The starting design is an 83-residue minibinder of three helices, set against a flavodoxin-like domain-containing protein from unclassified Candidatus Omnitrophota. The target sequence may represent just one domain of that protein.

Target sequence: MKTAIIYYSYTGNTHHVTQVIDNILKEMGDEVVIVRIRPLKEATNFLIQCKEAFFDSKPALYRTLLDLKDFDRIFLGSPVWAFKPAPAVNTYLDNCGSLEGKTAVCFVTYGSGAGKEKALEIMEKVLQTKGARVIAKVSFQQGEDAANIKRKLSGILSK

Starting design: SEFKRSLRNFARALRRLQEALKRGASMEEFEEALYDGFEALKEVFKAMAKEGVPLDNEEFQELGKRFQALPRRVDEVARERNQ

This is the structural model for those sequences.
């Protein structure tokens, strides 16, 4: 199976989860491509991050892989910002085109868990609008160890 | 003004979250209080844009700093309770 792991990470938590997902999928025999979403300007101020999330900003991105036609499955990852996925994910999804015929897994990283379900629902709706079949929504606490991440993913990927 | 009213509403939401933390409220109550805090902050941004209030407004920045610390405090509580 050819899988793309598409993610945004601000403080490294979503990046760490992505690395664990990558390792697990490769152990299962998947061909994996990692697509990091990198905004040209990082909002580093808490209030600006909130403002961008509230109003569904679409920050400009560094060039990255947008042509997903050859992938069977997509993992889409984001931290939770103010009950939503990070705004850079919005820009990516606007530019990647149709996801018809693909399966998708949404994942988020969280601190308290507040807003994780709402963020996953938003991600799911956008992926569905683009034609993907969302097969799972999963969340990981910041600092969650690799064994727990693997356990959650094995339940999703074995079914 | 709409800005001053939105700031008062935001301050009220922050006090409720602070009180919930002192009381050791449920995670459900924390999530509701955080959601209300973020919604109140969103209304402040709307009022600032409408009335031309700059982002460096002193009262706004002070409340924003106080709010910034609270989600982190909720994170700590959640981690302690979870295991």
């Amino acid at each position: 199976m050819k899988t793309a792991i598409i993610y945004y990470s601000y403080t490294g938590n979503t990046h760490h989860v992505t690395q664990v997902i990558d390792n697990i999928l490769k152990e299962m025999g998947d061909e994996v491509v990692i697509v990091r979403i990198r905004p040209l300007k990082e909002a580093t101020n808490f209030l600006i991050q909130c403002k961008e999330a509230f109003f569904d900003s679409k920050p400009a991105l560094y060039r990255t892989l947008l042509d997903l036609k050859d992938f069977d499955r997509i993992f889409l990852g984001s931290p939770v910002w103010a009950f939503k996925p990070a705004p850079a994910v919005n820009t990516y999804l606007d530019n990647c085109g149709s996801l018809e015929g693909k399966t998708a897994v949404c994942f988020v990283t969280y601190g308290s868990g507040a807003g994780k379900e709402k963020a996953l629902e938003i991600m799911e709706k956008v992926l569905q609008t683009k034609g993907a079949r969302v097969i799972a929504k999963v969340s990981f606490q910041q600092g969650e160890d690799a064994a727990n991440i693997k356990r959650k993913l094995s339940g999703i990927l074995s079914k | 003004s709409e800005f001053k009213r939105s700031l008062r509403n935001f301050a009220r939401a922050l006090r409720r979250l602070q009180e919930a933390l002192k009381r050791g409220a449920s995670m459900e109550e924390f999530e509701e209080a955080l959601y209300d805090g973020f919604e109140a902050l969103k209304e402040v941004f709307k009022a600032m844009a409408k009335e031309g209030v700059p982002l460096d407004n002193e009262e706004f920045q002070e409340l924003g700093k106080r709010f910034q610390a609270l989600p982190r405090r909720v994170d700590e509580v959640a981690r302690e309770r979870n295991q």

Binding has not been measured, and every structure and outcome here is a computed prediction.

The binder meets the target with its second and third helices. On helix 2, Phe38, Leu41, Lys42, Phe45 and Lys46 cover a largely hydrophobic helical patch that includes the target's Leu47, Cys50, Lys51, Phe54 and Phe55. Binder Glu31, Leu34, Tyr35 and Phe38 gather around Phe83 in a target loop. On helix 3, Phe60 lies against target Leu47, while Phe67 and Gln68 meet target Phe46. Farther along, Val74, Asp75 and Ala78 rest on the target's glycine-rich loop at Ser112, and Asn82 reaches target Gln141. Each mutant is made from, and compared with, the best design so far, called the working design. All substitutions are in the binder.

Leu55Glu changes a loop residue that only grazes target Ile48 and Lys51. The mutant is superior by the score and becomes the working design. Glu55 lies against Lys51 and forms a salt bridge with it. This added contact at the edge of the hydrophobic patch probably explains the gain in this background, though it does not establish that a charge is required.

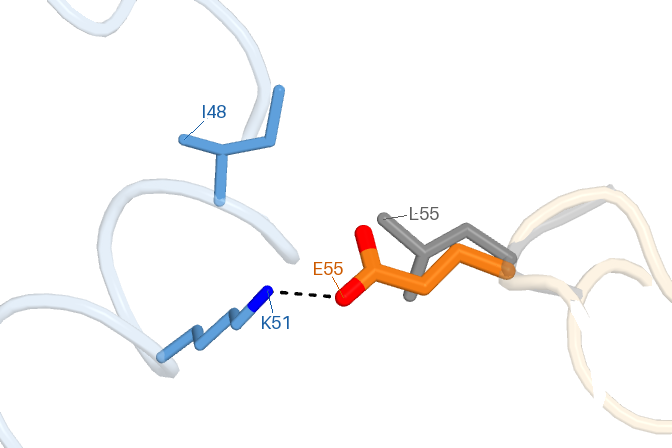
Leu55Glu beside target Ile48 and Lys51, with the old side chain in gray, the new one in orange and target residues in blue. Dashes in these pictures mark polar contacts in a single prediction; only those that persist from model to model count as bonds in the text.

Tyr35Phe+Glu55Pro removes the hydroxyl from the ring resting on target Phe83 and replaces the glutamate paired with target Lys51. By the score, the result is inferior, so neither substitution is kept. Phe35 still meets Phe83, but Pro55 has no lasting contact with the target. The lost loop contact, the backbone restraint of proline or the missing hydroxyl could each contribute.

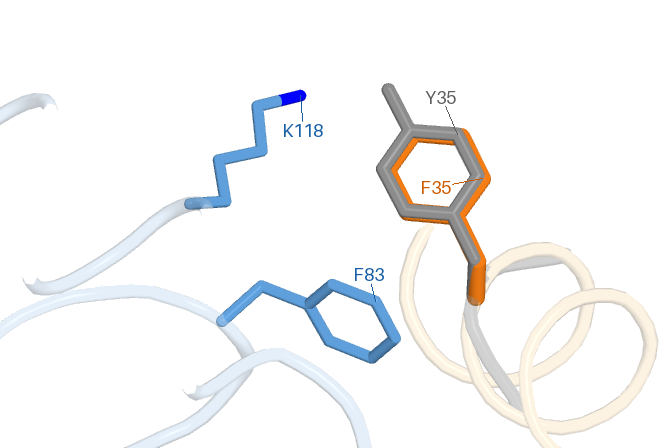
Tyr35Phe with target Phe83 and Lys118.

Asn9Arg alters a position on helix 1 that makes no consistent contact with the target. The score is essentially unchanged, and the working design stays as it is. Arg9 finds no steady partner either, presumably because this helix lies outside the interface.

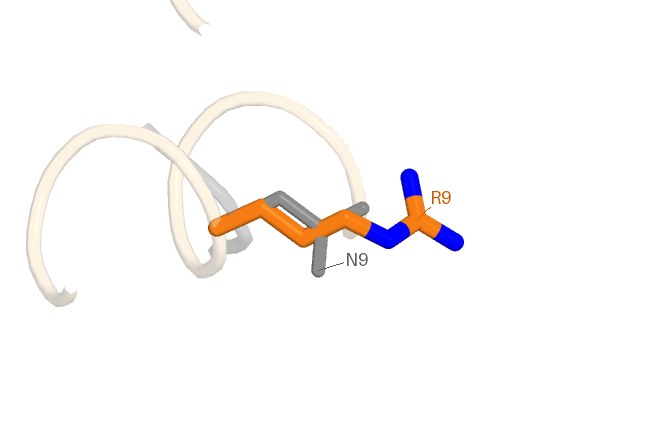
Asn9Arg, with no target residue near enough to be drawn.

Phe45Glu puts an acid on helix 2 in place of a ring that contacts target Leu47, Lys51, Phe54 and Phe55. This mutant is far inferior by the score and is dropped. The binder adopts a different pose, in which Glu45 touches target Ile48 and forms a salt bridge with Lys51. The likely lesson is that an ion pair cannot replace a broad aromatic surface on this hydrophobic patch.

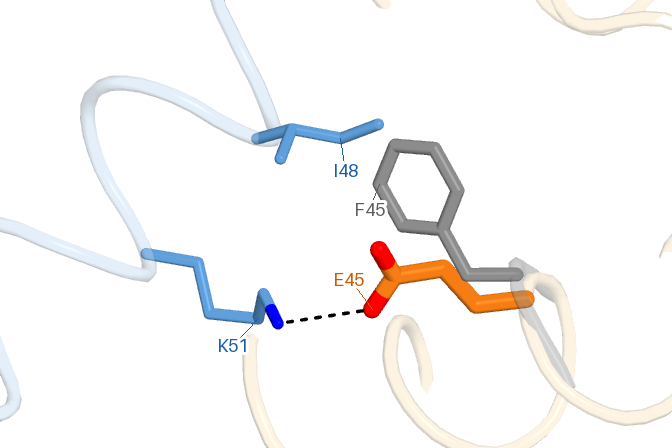
Phe45Glu with target Ile48 and Lys51, the earlier binder superimposed on the mutant's pose.

Glu31Arg reverses the charge of a helix 2 residue that lies against target Phe83 and Ala114 and hydrogen-bonds to the backbone of Gly115. The mutant scores about level with the working design and is not adopted. Arg31 keeps the Ala114 contact and bonds to the backbone of target Ser112 instead. Elsewhere, binder Leu34 gains target Ala114 and binder Phe38 gains target Phe46, while binder Ala78 loses Ser112. The loop backbone offers both donors and acceptors, which may be why it accommodates either charge.

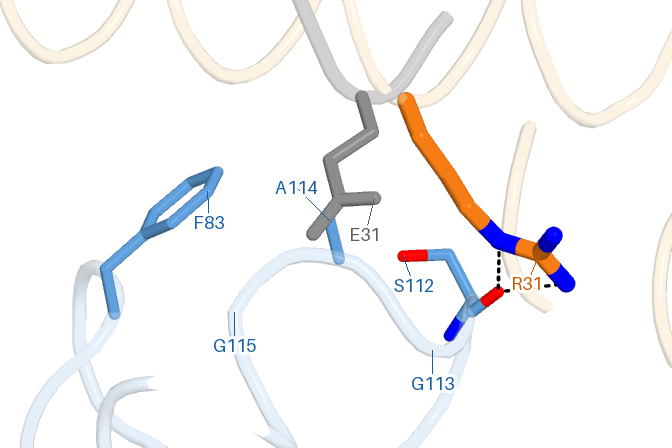
Glu31Arg with target Phe83 and the stretch from Ser112 to Gly115.

Glu31Phe+Leu41Lys replaces that same hydrogen-bonding glutamate with a ring, and puts a charge where leucine nestles against target Leu47, Cys50 and Phe54. The pair proves far inferior by the score and is discarded. No reliable pose emerges, so new contacts cannot be assigned. Burying a lysine in the hydrophobic patch is a plausible cause, but so is removing the polar side chain at position 31.

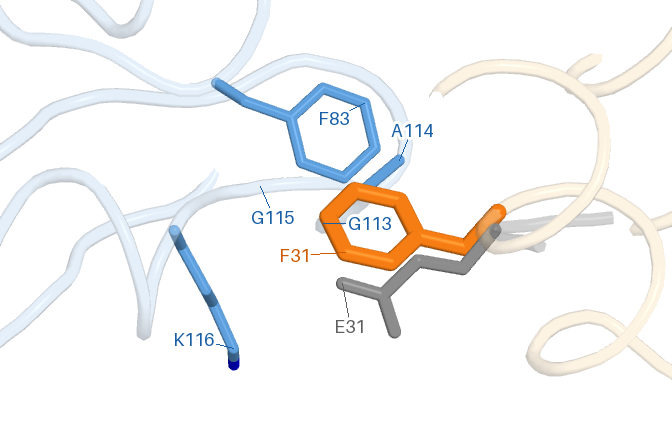
Glu31Phe, with the mutant superimposed on the earlier pose, near target Phe83 and Gly113 to Lys116.

Asn9Arg+Pro71Val combines the helix 1 arginine with a change in helix 3, at two positions where the existing residues have no steady hold on the target. The combination is superior by the score, and both substitutions join Glu55 in the working design. Val71 now presses against target Phe46, binder Leu34 picks up target Ala114, and Arg9 remains without a partner. Since Asn9Arg alone makes no difference, Pro71Val is the likely source of the gain. Valine adds nonpolar surface and restores the backbone NH that proline lacks, so it may help both the interface and the helix.

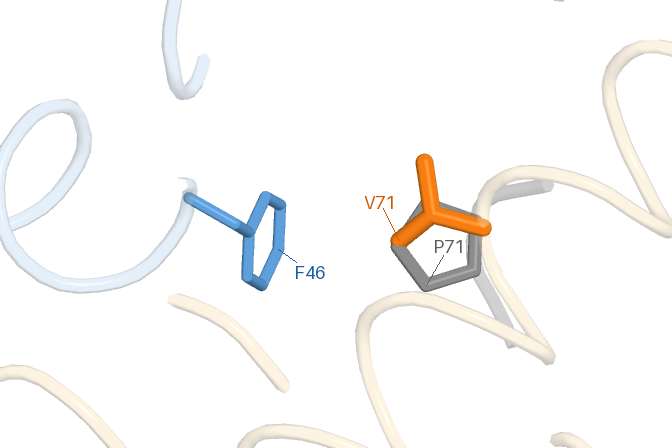
Pro71Val with target Phe46.

Asn82Asp turns the amide that hydrogen-bonds to target Gln141, at the end of helix 3, into an acid. The score hardly moves, and Asn82 stays. Asp82 only brushes Gln141, which suggests that this peripheral hydrogen bond contributes little.

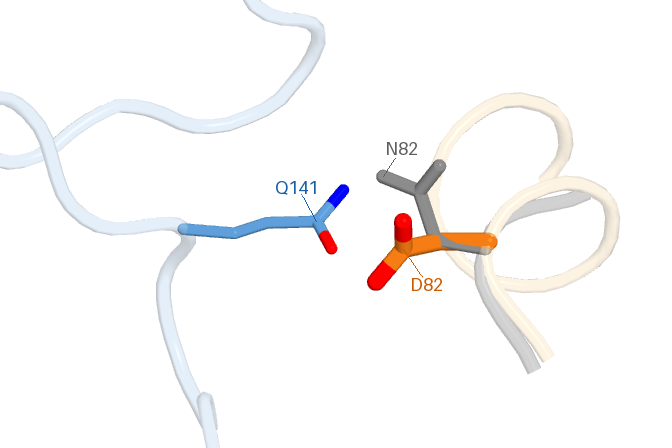
Asn82Asp with target Gln141.

Val53Ile+Glu55Leu enlarges a loop residue with no regular target contact and returns the partner of target Lys51 to its original leucine. The mutant is comparable by the score and is not carried forward. Ile53 gains no steady contact, and Leu55 again just skims target Ile48 and Lys51. Given the earlier gain from Glu55, the contacts do not explain this tie. Ile53 may compensate indirectly, or the salt bridge may matter less once Val71 is present.

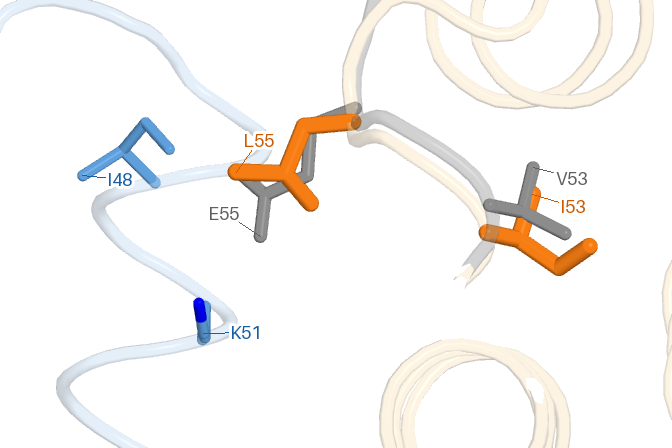
Val53Ile+Glu55Leu with target Ile48 and Lys51.

Lys46Ala shortens a helix 2 side chain that lies along target Phe55. It is neither superior nor inferior by the score, and the lysine is retained. Ala46 scarcely reaches Phe55. Binder Lys42 and Phe45 also cover that ring, which probably makes the contact from position 46 dispensable.

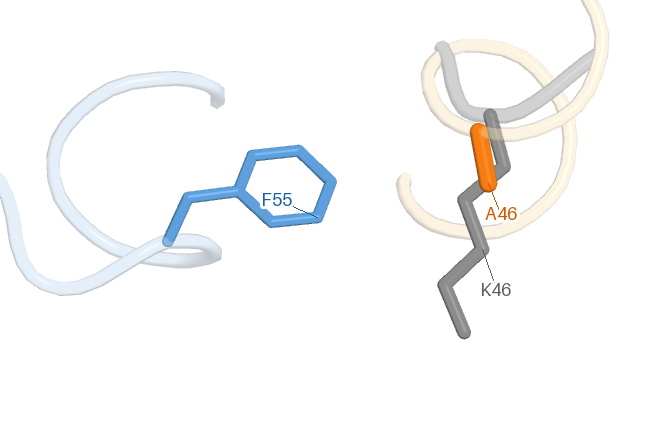
Lys46Ala with target Phe55.

Phe38Asp+Lys42Val changes successive turns of helix 2. In the working design, Phe38 touches target Phe46, Cys50, Phe54, Ala82 and Phe83, and Lys42 lies across Phe54 and Phe55. By the score this mutant is inferior by a wide margin, and it is set aside. Asp38 retains only Ala82, and Val42 only Phe54. Binder Leu41 and Phe45 also lose target Phe54, and binder Leu34 loses target Ala114. Putting a small acid in place of the ring that spans the target's helix and loop is probably costly, although the valine's share cannot be separated.

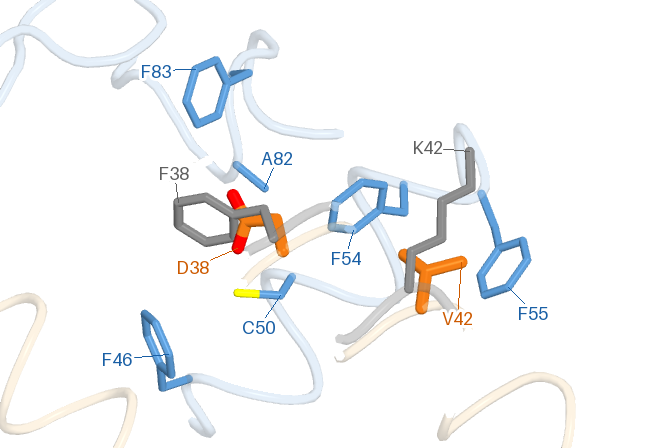
Phe38Asp+Lys42Val with target Phe46, Cys50, Phe54, Phe55, Ala82 and Phe83.

Glu55Tyr+Gln68Tyr places tyrosines at the loop position paired with target Lys51 and at a helix 3 position touching target Phe46. The outcome is a near tie by the score, leaving the working design unchanged. Tyr55 gives up the salt bridge, hydrogen-bonds to target Asn45 and leans on Leu47 and Ile48, while Tyr68 stays on Phe46. One set of loop contacts may simply be standing in for another.

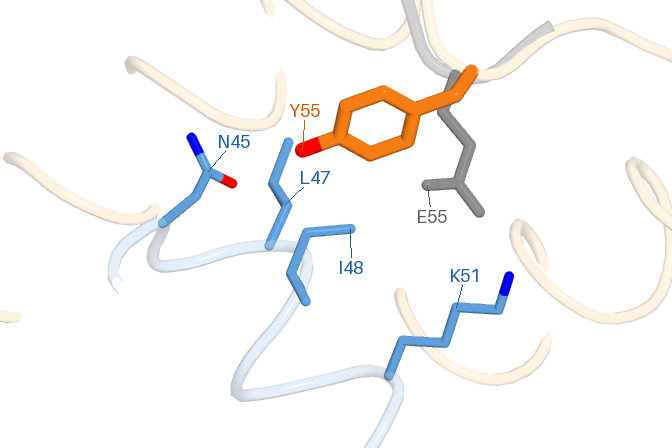
Glu55Tyr with target Asn45, Leu47, Ile48 and Lys51.

Glu31Tyr+Gly64Arg replaces the glutamate that meets target Phe83, Ala114 and Gly115, along with a helix 3 glycine in faint contact with target Phe46 and Leu47. The mutant comes out far inferior by the score and is not kept. Its placement on the target is too uncertain to read contacts from. Arginine may be too large and too charged for the space beside Phe46 and Leu47, or a ring may not suit position 31. Both mutants with an aromatic residue there fare badly, but each also brings a positive charge to the hydrophobic patch.

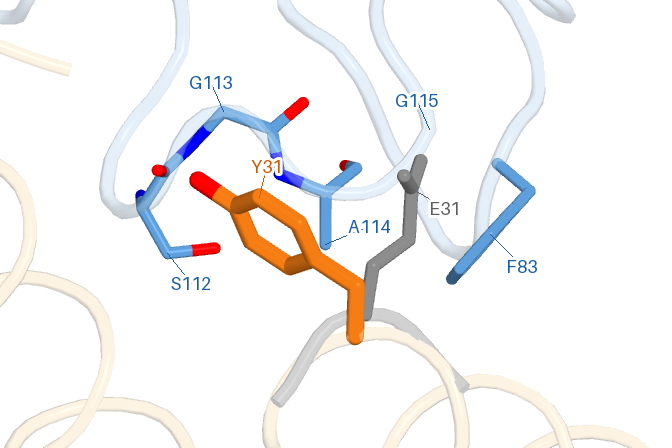
Glu31Tyr, with the mutant superimposed on the earlier pose, near target Phe83 and Ser112 to Gly115.

Ala78Val adds bulk to a helix 3 residue resting on target Ser112. The score shows no real difference, so alanine remains. Val78 keeps the same partner, and binder Met27 gains a contact with target Ala114. Extra nonpolar surface seems to earn little against this loop of small residues.

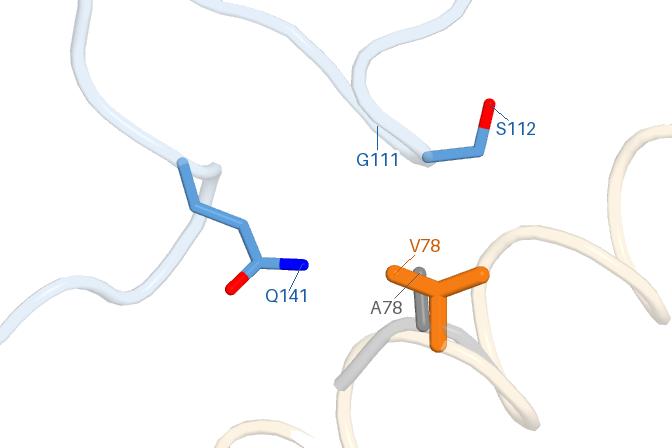
Ala78Val with target Gly111, Ser112 and Gln141.

Phe67Tyr adds a hydroxyl to a helix 3 ring that contacts target Phe46. The two designs are about equivalent by the score, and Phe67 is kept. Tyr67 also lies against Phe46, so the ring appears to supply the contact with or without the hydroxyl.

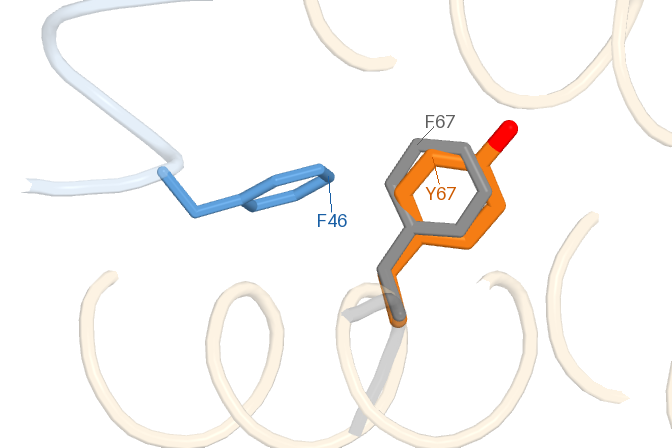
Phe67Tyr with target Phe46.

Asp75Ser+Arg79Tyr alters the later turns of helix 3, where Asp75 touches target Gly111 and hydrogen-bonds to the Ser112 backbone, and Arg79 grazes target Gln141 and Gln142. The mutant is on a par with the working design by the score and is not taken up. Ser75 reproduces the aspartate's contacts, while Tyr79 only brushes target Gln141 to Gly143. A small hydrogen-bonding side chain may therefore be enough at position 75, charged or not.

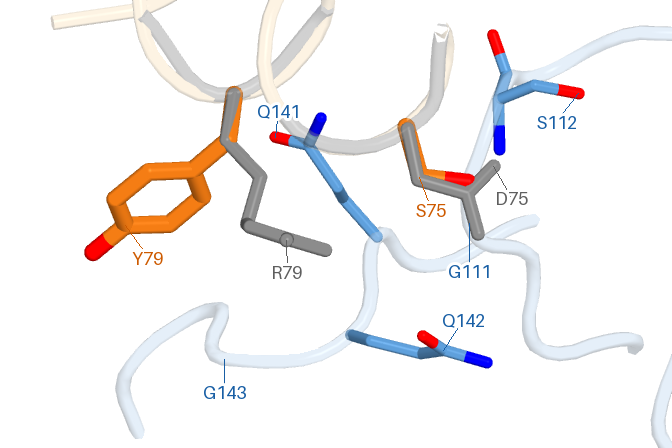
Asp75Ser+Arg79Tyr with target Gly111, Ser112 and Gln141 to Gly143.

Pro54Glu+Arg72Ala changes a loop residue and a helix 3 residue, neither in sustained contact with the target. The score stays much the same, and both substitutions are left behind. Glu54 and Ala72 do not engage the target either, which probably accounts for the lack of effect.

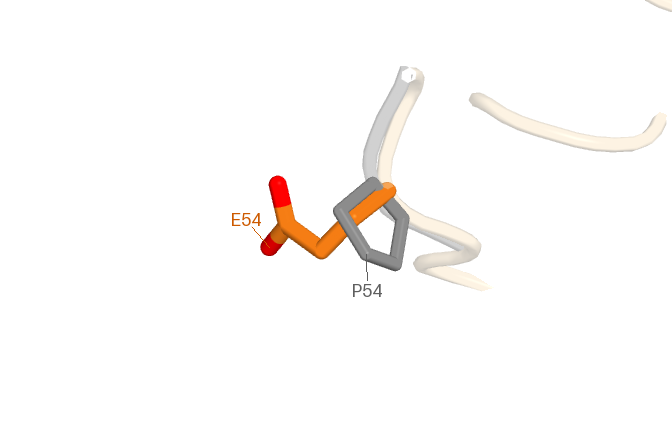
Pro54Glu, with no target residue near enough to be drawn.

The best design overall is the starting sequence with Asn9Arg+Leu55Glu+Pro71Val. It is far superior to the start by the score, and its interface is predicted with confidence.

Final design: SEFKRSLRRFARALRRLQEALKRGASMEEFEEALYDGFEALKEVFKAMAKEGVPEDNEEFQELGKRFQALVRRVDEVARERNQ

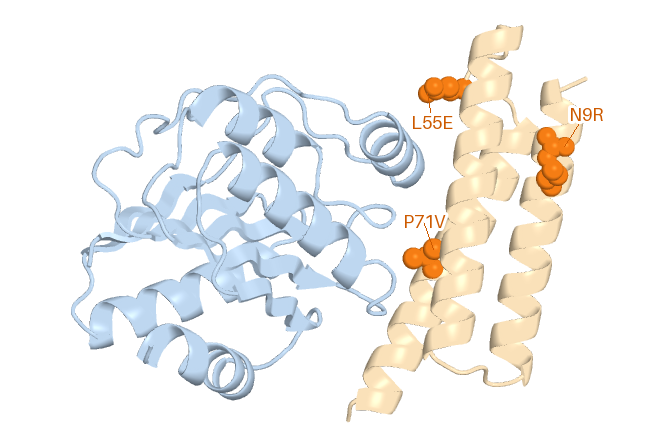
The whole final complex, with the target in pale blue, the binder in pale orange and the side chains that differ from the start as orange spheres.

Against this target, the predictions favor a hydrophobic face on binder helix 2, with rings at positions 38 and 45 and leucine at 41, covering the target's helical patch from Phe46 to Phe55. Binder Leu34 and Tyr35 extend that face over target Phe83, and Lys42 lends its long side chain to target Phe54 and Phe55. The evidence is most direct for binder Phe45, since positions 38, 41 and 42 change only in double mutants. On helix 3, the predictions favor valine over proline at 71, joining phenylalanine or tyrosine at 67 against target Phe46.

The edges allow more choice. At binder position 31, glutamate and arginine both serve as long polar side chains that bond to the target's loop backbone, and a small hydrogen-bonding residue appears sufficient at 75. Glutamate at 55 helps the starting design, though later double mutants hold level without it. The substitutions tried at 46, 78 and 82 matter little.

The main thing to avoid, for the sake of predicted binding, is charge in the hydrophobic center, plainly at binder position 45 and probably at 38 and 41. Aromatic residues at 31, arginine at 64 and proline at 55 also call for caution, although none is tested alone.